Q: The target is a glyoxalase/bleomycin resistance/dioxygenase family protein from Hamadaea: MFRDPFPIFLTDDITVMTAFYRDLLGFGETYRFPPSHEDEPEFVVLSLGGAQFGFGRAGSVPLHGRLRSLETGNRVEVCVYTDDVDEAVAMLRDHGTPVLFEPADQPWGERAAYVADPDGNPVLIVARI

The starting antibody Fv, numbered sequentially along each chain, is: VH: EVQLVESGGGLVQPGGSLRLSCAASGFTVKFYRIHWVRQSPGKGLEWVARILHQYDVTRYADSVKGRFTISADTSKNTAYLQMNSLRAEDTAIYYCSRTPQTGDRGFEYWGQGTLVTVSS VL: DIQMTQSPILLSASVGDRVTITCRASQDIGSDLAWYQQRTNGSPRLLIYSASTLHSGVPSRFSGSRSGTDFTLTISSLQPEDIADYYCQQTFIFPRTFGAGTKVEIK

The two are predicted to dock like this:
């Protein structure tokens, strides 16, 4: 029996990635290892609305370099809902977040934009029209 | 046009202090990773420190940790490297550099460098 | 820390020659490698990032490739302005580490 699925993102800068998702997107930190250290953590879990998203330090084991050599392009993105896409994107832009695609109404009945996180991953900002 | 201009280098005795400046134009320092990289005949190119002032996060090479402090002043659009307890092996040309906002995948802009000489 | 081993230390060639410079990482780093050019009395200049992607404004005679942990910078037809030192750098983890450099000169 499987339980508690969540994605883990490997990054060389957990502190910067945590700051983006926590401070700009409103995620809450629920786990940190080591638990009370100001130095770079090895692993962090953030949550928002019951969903979890993990960050692992790239290069903590040699396997990470081999996994990175298996690159096949972007196959995954982060998706967050908001009440007002235009306001969310404006706030993110004012805080220096790169906007990859400006807010636009989409054929499936949602308004959507894309921004980049500090590692350059696409983050879909979306609301129902 | 993106530009970075280092200043504050000079001759200093071992144990002394210097503060380097990295004046930026054409972009807002607060929102970019700013790195210090040094170059010496003995060790070549060596990464020293990085700041992302937006989140007040800093990182240091082990060789300078506890002696150097990287900071930024957003009102002057300038990053700084405070170097204390200087040693002979800190002698180098110090560059500041910026990486892209969408990934830390290369030092795309460099200043001209400022020479720090630590000698008795 | 990841060691970057660069060869040759010195490369002499004629204008128009194809030249190659190699760089080996001490562990797997994927394609997280950059190449820099530094002319005498100049600052480093980014040529290639992500092992093979040409940086904006860099002449197309420069190219990069990867085979496992071995990386190659190629200049397809050496020009007089290509006299410089060349450095590789891994961008996989901190601390960022550089190769010792390759000096390229004209015969």
């Amino acid at each position: 029996m499987f339980r508690d699925p969540f994605p883990i993102f490997l990054t060389d800068d957990i502190t910067v990635m945590t700051a983006f998702y926590r401070d700009l997107l409103g995620f809450g930190e629920t786990y940190r290892f080591p638990p009370s250290h100001e130095d770079e953590p090895e692993f962090v879990v953030l949550s928002l609305g019951g969903a979890q998203f993990g960050f692992g330090r790239a290069g903590s084991v040699p396997l990470h370099g081999r996994l990175r050599s298996l690159e096949t392009g972007n196959r995954v993105e982060v998706c967050v809902y908001t009440d007002d896409v235009d306001e969310a994107v404006a706030m993110l832009r004012d805080h220096g977040t790169p906007v990859l695609f400006e807010p636009a109404d989409q054929p499936w009945g949602e308004r959507a934009a894309y921004v980049a996180d500090p590692d350059g991953n696409p983050v879909l900002i979306v609301a129902r029209i | 046009e993106v530009q970075l201009v280092e200043s504050g280098g000079g001759l200093v005795q071992p144990g002394g202090s210097l503060r380097l400046s990295c004046a930026a134009s054409g972009f807002t320092v607060k929102f970019y990773r700013i790195h210090w990289v040094r170059q010496s005949p003995g060790k070549g190119l060596e990464w020293v420190a990085r700041i992302l002032h937006q989140y007040d996060v800093t990182r240091y090479a082990d060789s300078v940790k506890g002696r150097f402090t990287i900071s930024a002043d957003t009102s002057k659009n300038t990053a700084y490297l405070q170097m204390n307890s200087l040693r002979a092996e800190d002698t180098a040309i110090y560059y500041c550099s910026r990486t892209p906002q969408t990934g830390d995948r290369g030092f795309e802009y460099w200043g001209q460098g400022t020479l720090v000489t630590v000698s008795s | 820390d990841i060691q970057m081993t660069q060869s040759p230390i010195l490369l002499s060639a004629s204008v128009g020659d194809r030249v190659t410079i190699t760089c080996r990482a001490s562990q797997d780093i994927g394609s997280d490698l950059a190449w820099y050019q530094q002319r005498t009395n100049g600052s480093p200049r980014l040529l290639i990032y992500s092992a093979s992607t040409l940086h904006s404004g860099v002449p197309s005679r420069f190219s990069g490739s990867r085979s496992g942990t071995d990386f190659t910078l190629t200049i397809s037809s050496l020009q007089p302005e290509d006299i410089a030192d060349y450095y590789c750098q891994q961008t996989f983890i901190f601390p960022r580490t550089f190769g010792a450099g390759t000096k390229v000169e004209i015969k």

All structures and outcomes here are computed predictions, so real binding may differ.

The first round puts tryptophan in place of VH Arg33, which packs against target Pro118 and hydrogen-bonds to its backbone, and arginine in place of VH Thr102, which contacts target Pro98 and Gly120. How would engagement change?

A: It is predicted to weaken greatly. The variant cannot be placed reliably on the target, so neither mutation can be singled out.

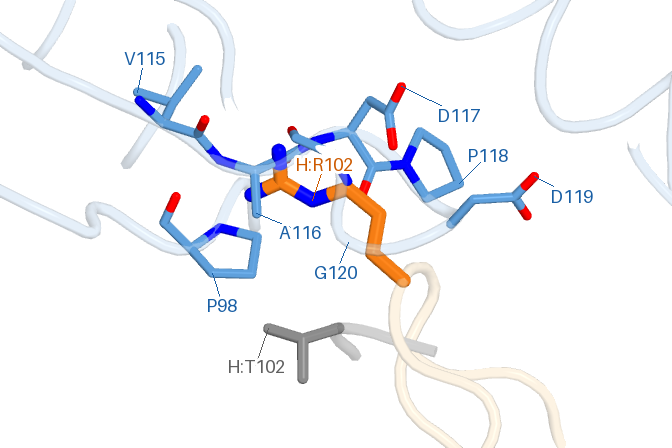
Arginine in place of VH Thr102, overlaid on the earlier pose near target Pro98 and Gly120, with the old side chain gray, the new orange and the target blue. Dashes in these pictures mark polar contacts in a single prediction; the text counts only contacts that most of the models share.

Q: Next, lysine replaces VH Arg59, which hydrogen-bonds to target Asp12's backbone, and glutamate replaces VL Gly30, which grazes target Gly65, Arg68 and Ser69. Is that an improvement?

A: No, a predicted regression. The binding geometry is too uncertain to explain why.

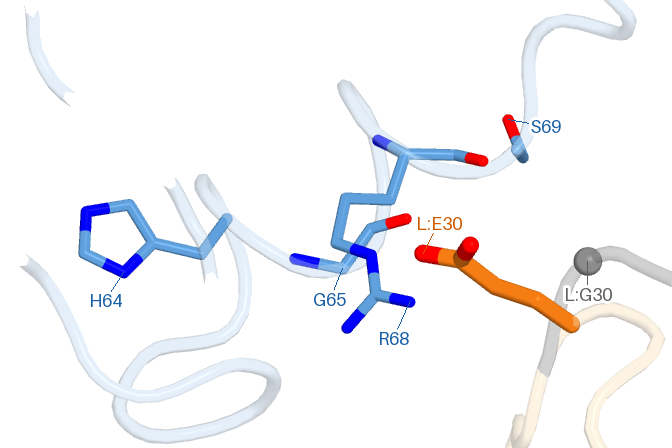
Glutamate in place of VL Gly30, near target Gly65, Arg68 and Ser69.

Q: Histidine replaces VH Arg33, beside target Pro118, and tryptophan replaces VL Asp32, which salt-bridges target Arg68. Good or bad for binding?

A: Very bad, in the prediction. No dependable arrangement emerges, though removing charged partners for the target's loops may contribute.

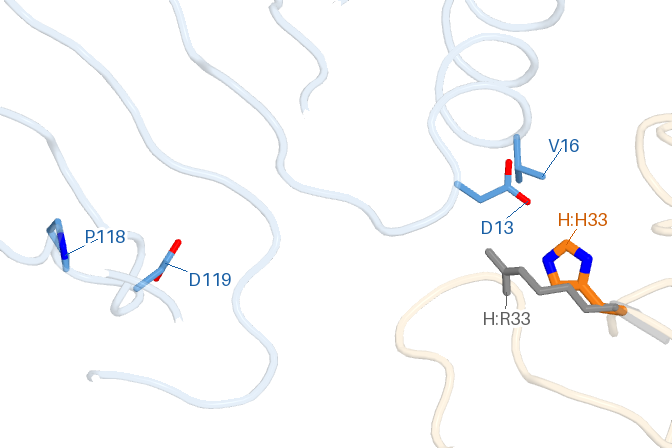
Histidine in place of VH Arg33, near target Asp13, Pro118 and Asp119.

Q: Phenylalanine replaces VH Leu52, which rests against target Val16 from CDR-H2. Is that a downgrade from the starting design?

A: No, a predicted upgrade, and it is kept. The ring still meets target Val16 and may fit that helix better. VH Tyr55 trades target Leu24 for Val16 and Pro118, and VH Arg59 gains a salt bridge to target Glu40, while VH Lys65 loses its bridge to target Asp39.

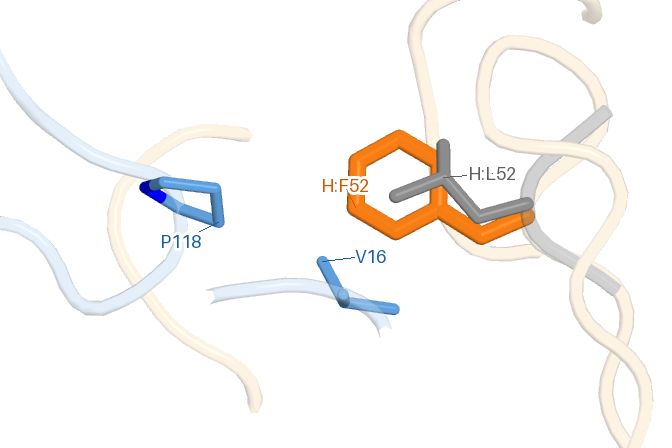
Phenylalanine in place of VH Leu52, near target Val16 and Pro118.

Q: VH Phe31, in CDR-H1, lies against target His95 and Gly96. How would tyrosine there change engagement?

A: Predicted engagement stays about the same, so phenylalanine remains. Tyrosine keeps the packing and hydrogen-bonds to target Asp94's backbone, perhaps merely replacing a bond to water.

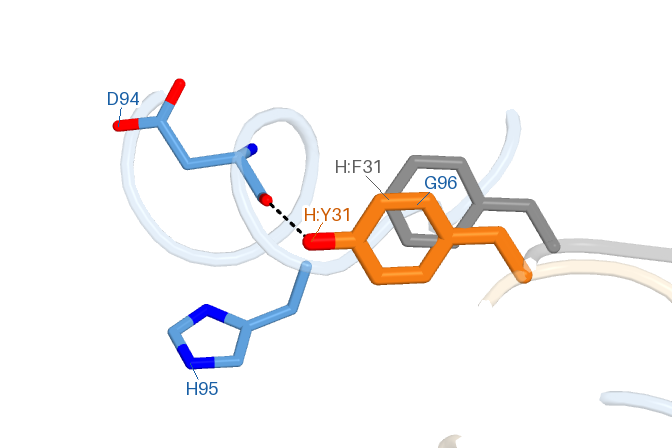
Tyrosine in place of VH Phe31, near target Asp94, His95 and Gly96.

Q: VL Gly30 now shares a backbone hydrogen bond with target Gly65. Does serine there improve binding?

A: No, modelled binding is neither better nor worse, and glycine stays. Serine only brushes target Ser69, and VL Asp28 loses its packing against target Gly65 and Arg66, suggesting those contacts matter little.

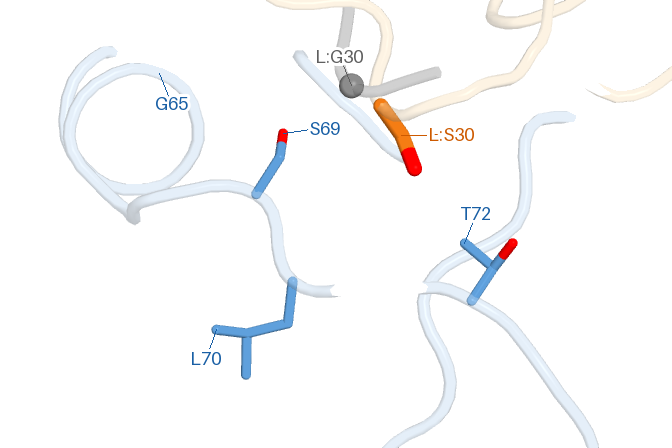
Serine in place of VL Gly30, near target Gly65 and Ser69.

Q: Alanine replaces VH Gly106, which has no lasting target contact, and arginine replaces VL Asp32, the partner of target Arg68. Good or bad?

A: Good, by prediction, and both carry forward. VL Arg32 salt-bridges target Glu71. VH Ala106 still makes no steady contact but might shape CDR-H3, where VH Gly103 gains a backbone hydrogen bond to target Pro118. Either mutation could be responsible.

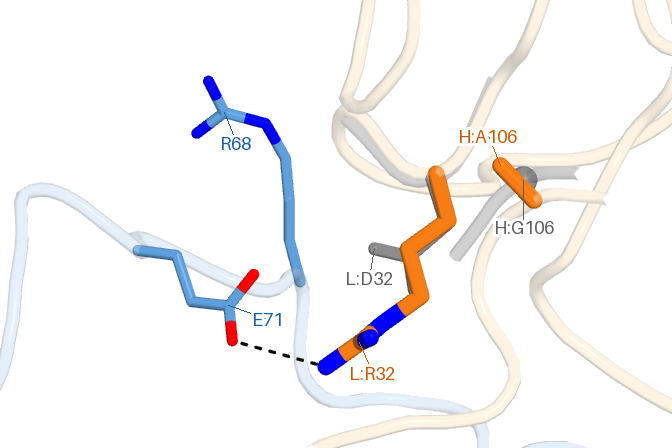
Arginine in place of VL Asp32 and alanine in place of VH Gly106, with target Arg68 and Glu71.

Q: In CDR-H3, isoleucine replaces VH Thr102, which contacts target Pro98 and Gly120, and lysine replaces VH Arg105, which lacks a steady target partner. Should this count as a downgrade?

A: No, a computed upgrade, and both are kept. VH Ile102 lies against target Pro98 without the backbone bond to Gly120, while VH Lys105 salt-bridges target Asp12 and Asp119. Nonpolar packing and charge pairing may both help.

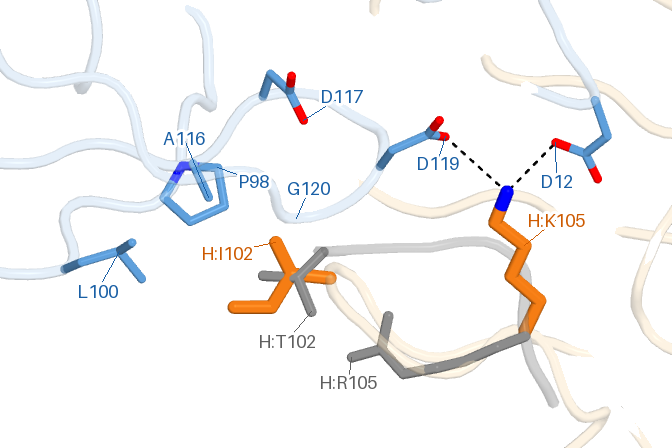
Isoleucine in place of VH Thr102 and lysine in place of VH Arg105, near target Asp12, Pro98 and Asp119.

Q: Glutamine replaces VH Arg50, which salt-bridges target Asp13, and arginine returns in place of VH Lys105, which bridges target Asp12 and Asp119. What happens to engagement?

A: It is expected to weaken. VH Gln50 scarcely reaches target Asp13, and VH Arg105 keeps target Asp119 but exchanges Asp12 for Pro118's backbone. Poorer pairing with the acidic loop is a plausible cause.

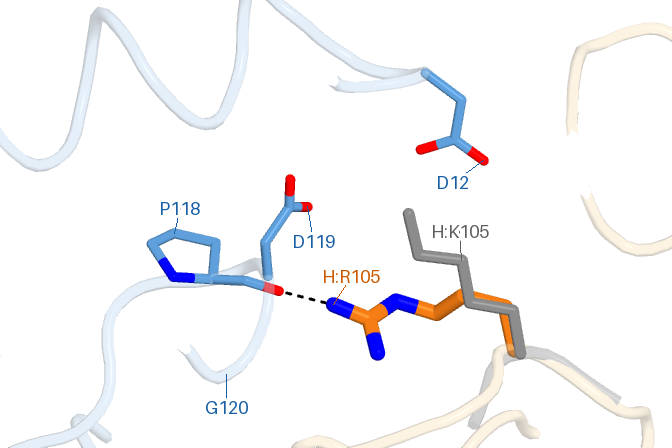
Arginine in place of VH Lys105, near target Asp12, Pro118 and Asp119.

Q: Tryptophan again replaces VH Arg33, still bonded to target Pro118, now with glycine in place of VL Ile29, which skims target Ser69. An improvement?

A: No, a large predicted regression, with no trustworthy placement. Every bulky or ring-bearing replacement of VH Arg33 so far accompanies a steep decline, which casts suspicion on that change without isolating it.

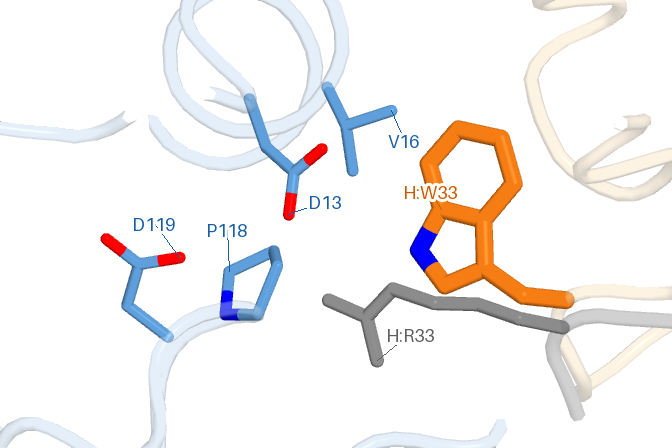
Tryptophan in place of VH Arg33, near target Asp13, Val16 and Pro118.

Q: VH Val57, in CDR-H2, packs against target Thr15 and Val16. Good or bad: glycine in its place?

A: Good for predicted binding, making this the best design so far. Glycine hardly touches target Val16, and VH Gln54 shifts its packing from target Gly96 to His95. The contacts do not explain the gain, though glycine might let the loop settle differently.

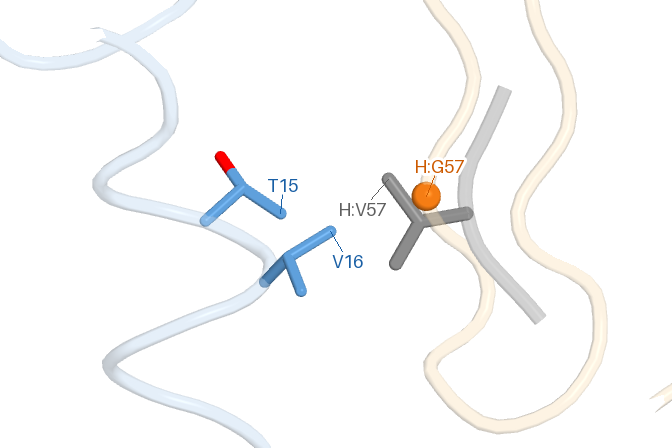
Glycine in place of VH Val57, near target Thr15 and Val16.

Q: VH Ile102 now sits against target Pro98 and Ala116. Would tryptophan there be a downgrade?

A: Yes, a predicted downgrade, although it also reaches target Leu100 and Gly120. The large ring may fit awkwardly despite touching more.

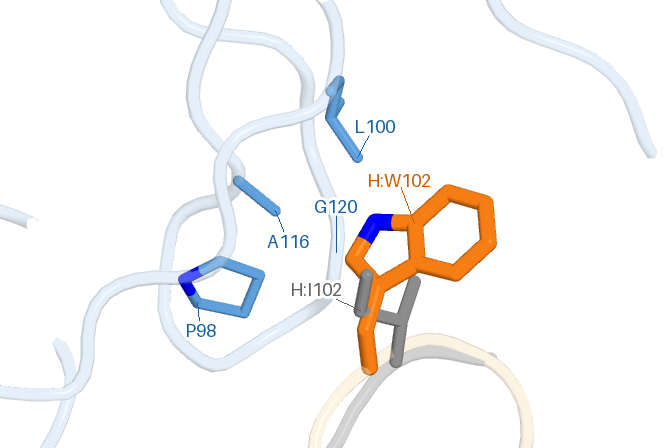
Tryptophan in place of VH Ile102, near target Pro98, Leu100, Ala116 and Gly120.

Q: Lysine replaces VH Arg59, which engages target Asp12, Asp13 and Glu40, and valine replaces VL Phe94, which leans on target Asp12. How would engagement respond?

A: It weakens in the prediction. VH Lys59 salt-bridges target Asp12 and Glu40 but loses Asp13, and VL Val94 adds a backbone hydrogen bond to target Asp12. VH Lys105 loses its bridge to that aspartate, so the rearranged charge network may be less favorable.

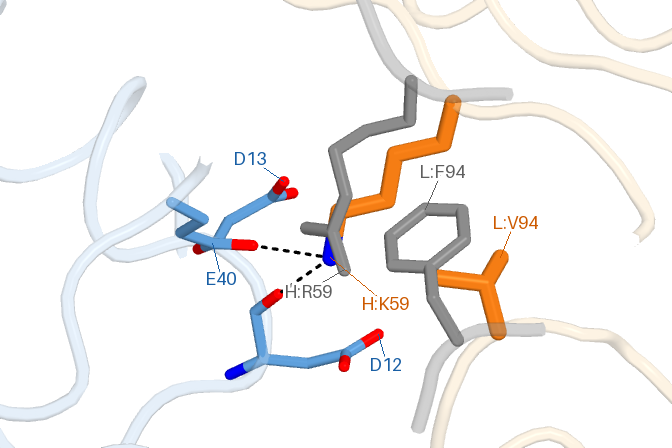
Lysine in place of VH Arg59 and valine in place of VL Phe94, near target Asp12, Asp13 and Glu40.

Q: Tyrosine replaces VH Lys105, paired with target Asp12 and Asp119, and aspartate replaces VL Arg96, also paired with target Asp12. Does binding improve?

A: No, it is predicted to regress sharply. Those salt bridges vanish: VH Tyr105 hydrogen-bonds to target Pro118's backbone, and VL Asp96 finds no stable partner. This acidic patch probably needs positive charge opposite it.

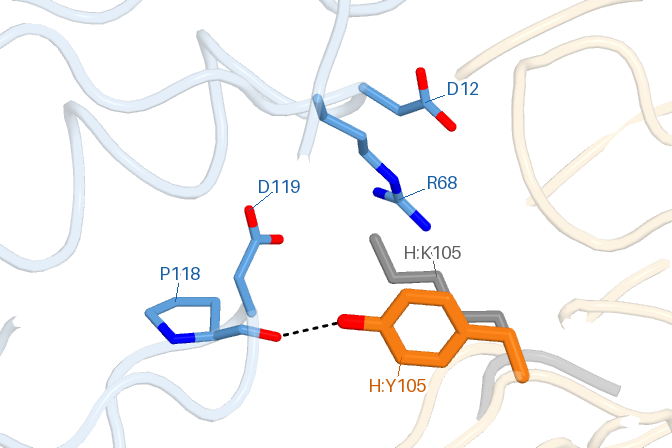
Tyrosine in place of VH Lys105, near target Asp12, Pro118 and Asp119.

Q: Leucine replaces VH Ile102, against target Pro98 and Ala116, and phenylalanine replaces VL Arg32, which bonds with target Ser69 and Glu71. Good or bad?

A: Bad, as modelled. VH Leu102 swaps target Ala116 for Leu100, and VL Phe32 merely grazes target Ser69. The lost polar contacts may be the cost, though leucine could share the blame.

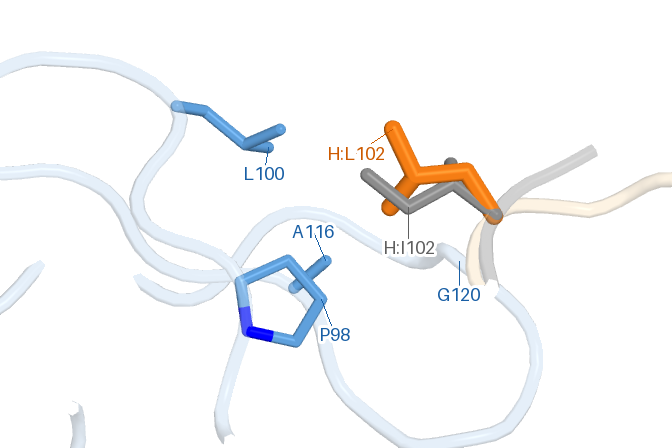
Leucine in place of VH Ile102, near target Pro98, Leu100 and Ala116.

Q: In CDR-L1, glycine replaces VL Ser31, lightly touching target Glu71, and tyrosine replaces VL Arg32, the partner of target Ser69 and Glu71. Is this a downgrade from the best design so far?

A: Yes, an expected downgrade. Neither new residue holds a target contact, again suggesting that an aromatic ring cannot stand in for arginine's charge.

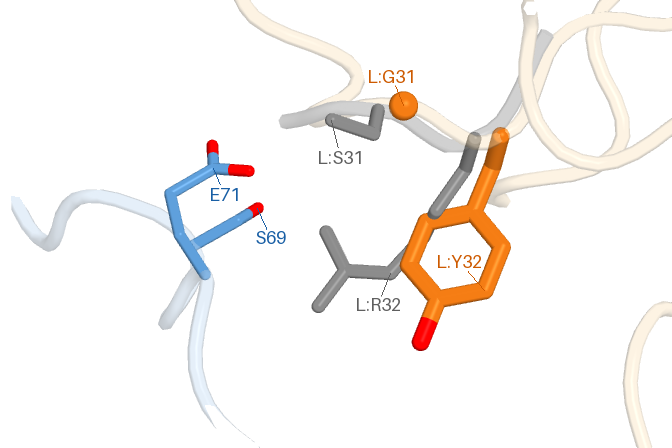
Tyrosine in place of VL Arg32 and glycine in place of VL Ser31, near target Ser69 and Glu71.

Q: How would aspartate alone in place of VH Arg33, which hydrogen-bonds to target Pro118, change engagement?

A: Predicted engagement weakens. Aspartate makes no lasting contact, and VH Lys105 abandons target Asp12 and Asp119 for Pro118's backbone. Added negative charge likely disturbs the neighboring salt bridges.

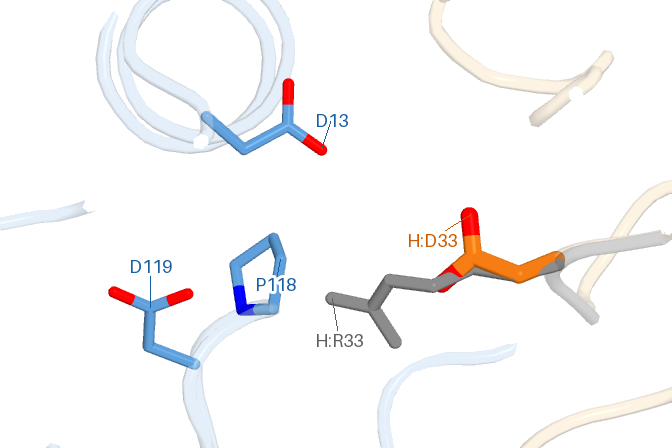
Aspartate in place of VH Arg33, near target Asp13, Pro118 and Asp119.

Q: Which design is best overall?

A: The one carrying VH Phe52, Gly57, Ile102, Lys105 and Ala106 with VL Arg32. It is predicted to bind far better than the start, with a confidently modelled interface: VH: EVQLVESGGGLVQPGGSLRLSCAASGFTVKFYRIHWVRQSPGKGLEWVARIFHQYDGTRYADSVKGRFTISADTSKNTAYLQMNSLRAEDTAIYYCSRTPQIGDKAFEYWGQGTLVTVSS VL: DIQMTQSPILLSASVGDRVTITCRASQDIGSRLAWYQQRTNGSPRLLIYSASTLHSGVPSRFSGSRSGTDFTLTISSLQPEDIADYYCQQTFIFPRTFGAGTKVEIK

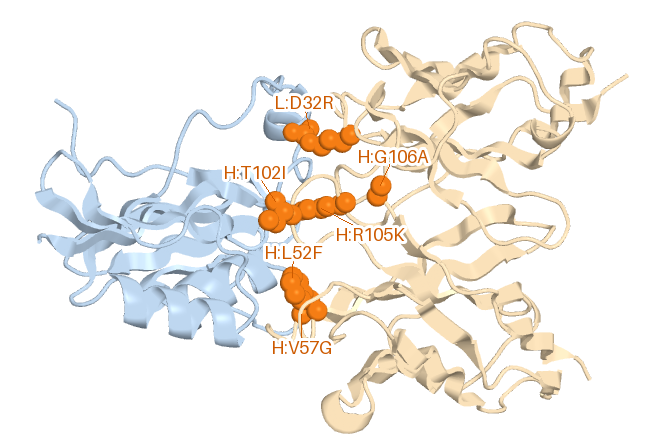
The final complex, with the target pale blue, the binder pale orange and the changed side chains as orange spheres.

Q: What does this target want from a binder?

A: The predictions favor positive charge facing its acidic loops: VH Arg50 and Arg59 at target Asp13, the latter also at Glu40; VH Lys105 at target Asp12 and Asp119; VL Arg96 at target Asp12; and VL Arg32 at target Glu71. They also favor keeping VH Arg33 against target Pro118's backbone.

For packing, they favor aromatic VH Phe52 beside Tyr55 on the helix bearing target Val16, glycine at VH position 57, and a moderately sized nonpolar residue like VH Ile102 on target Pro98.

They disfavor acidic residues facing the target's aspartates, tryptophan at VH position 102, and rings at VH position 33 or VL position 32, although those last two preferences, like most of the charge preferences, rest on paired mutations.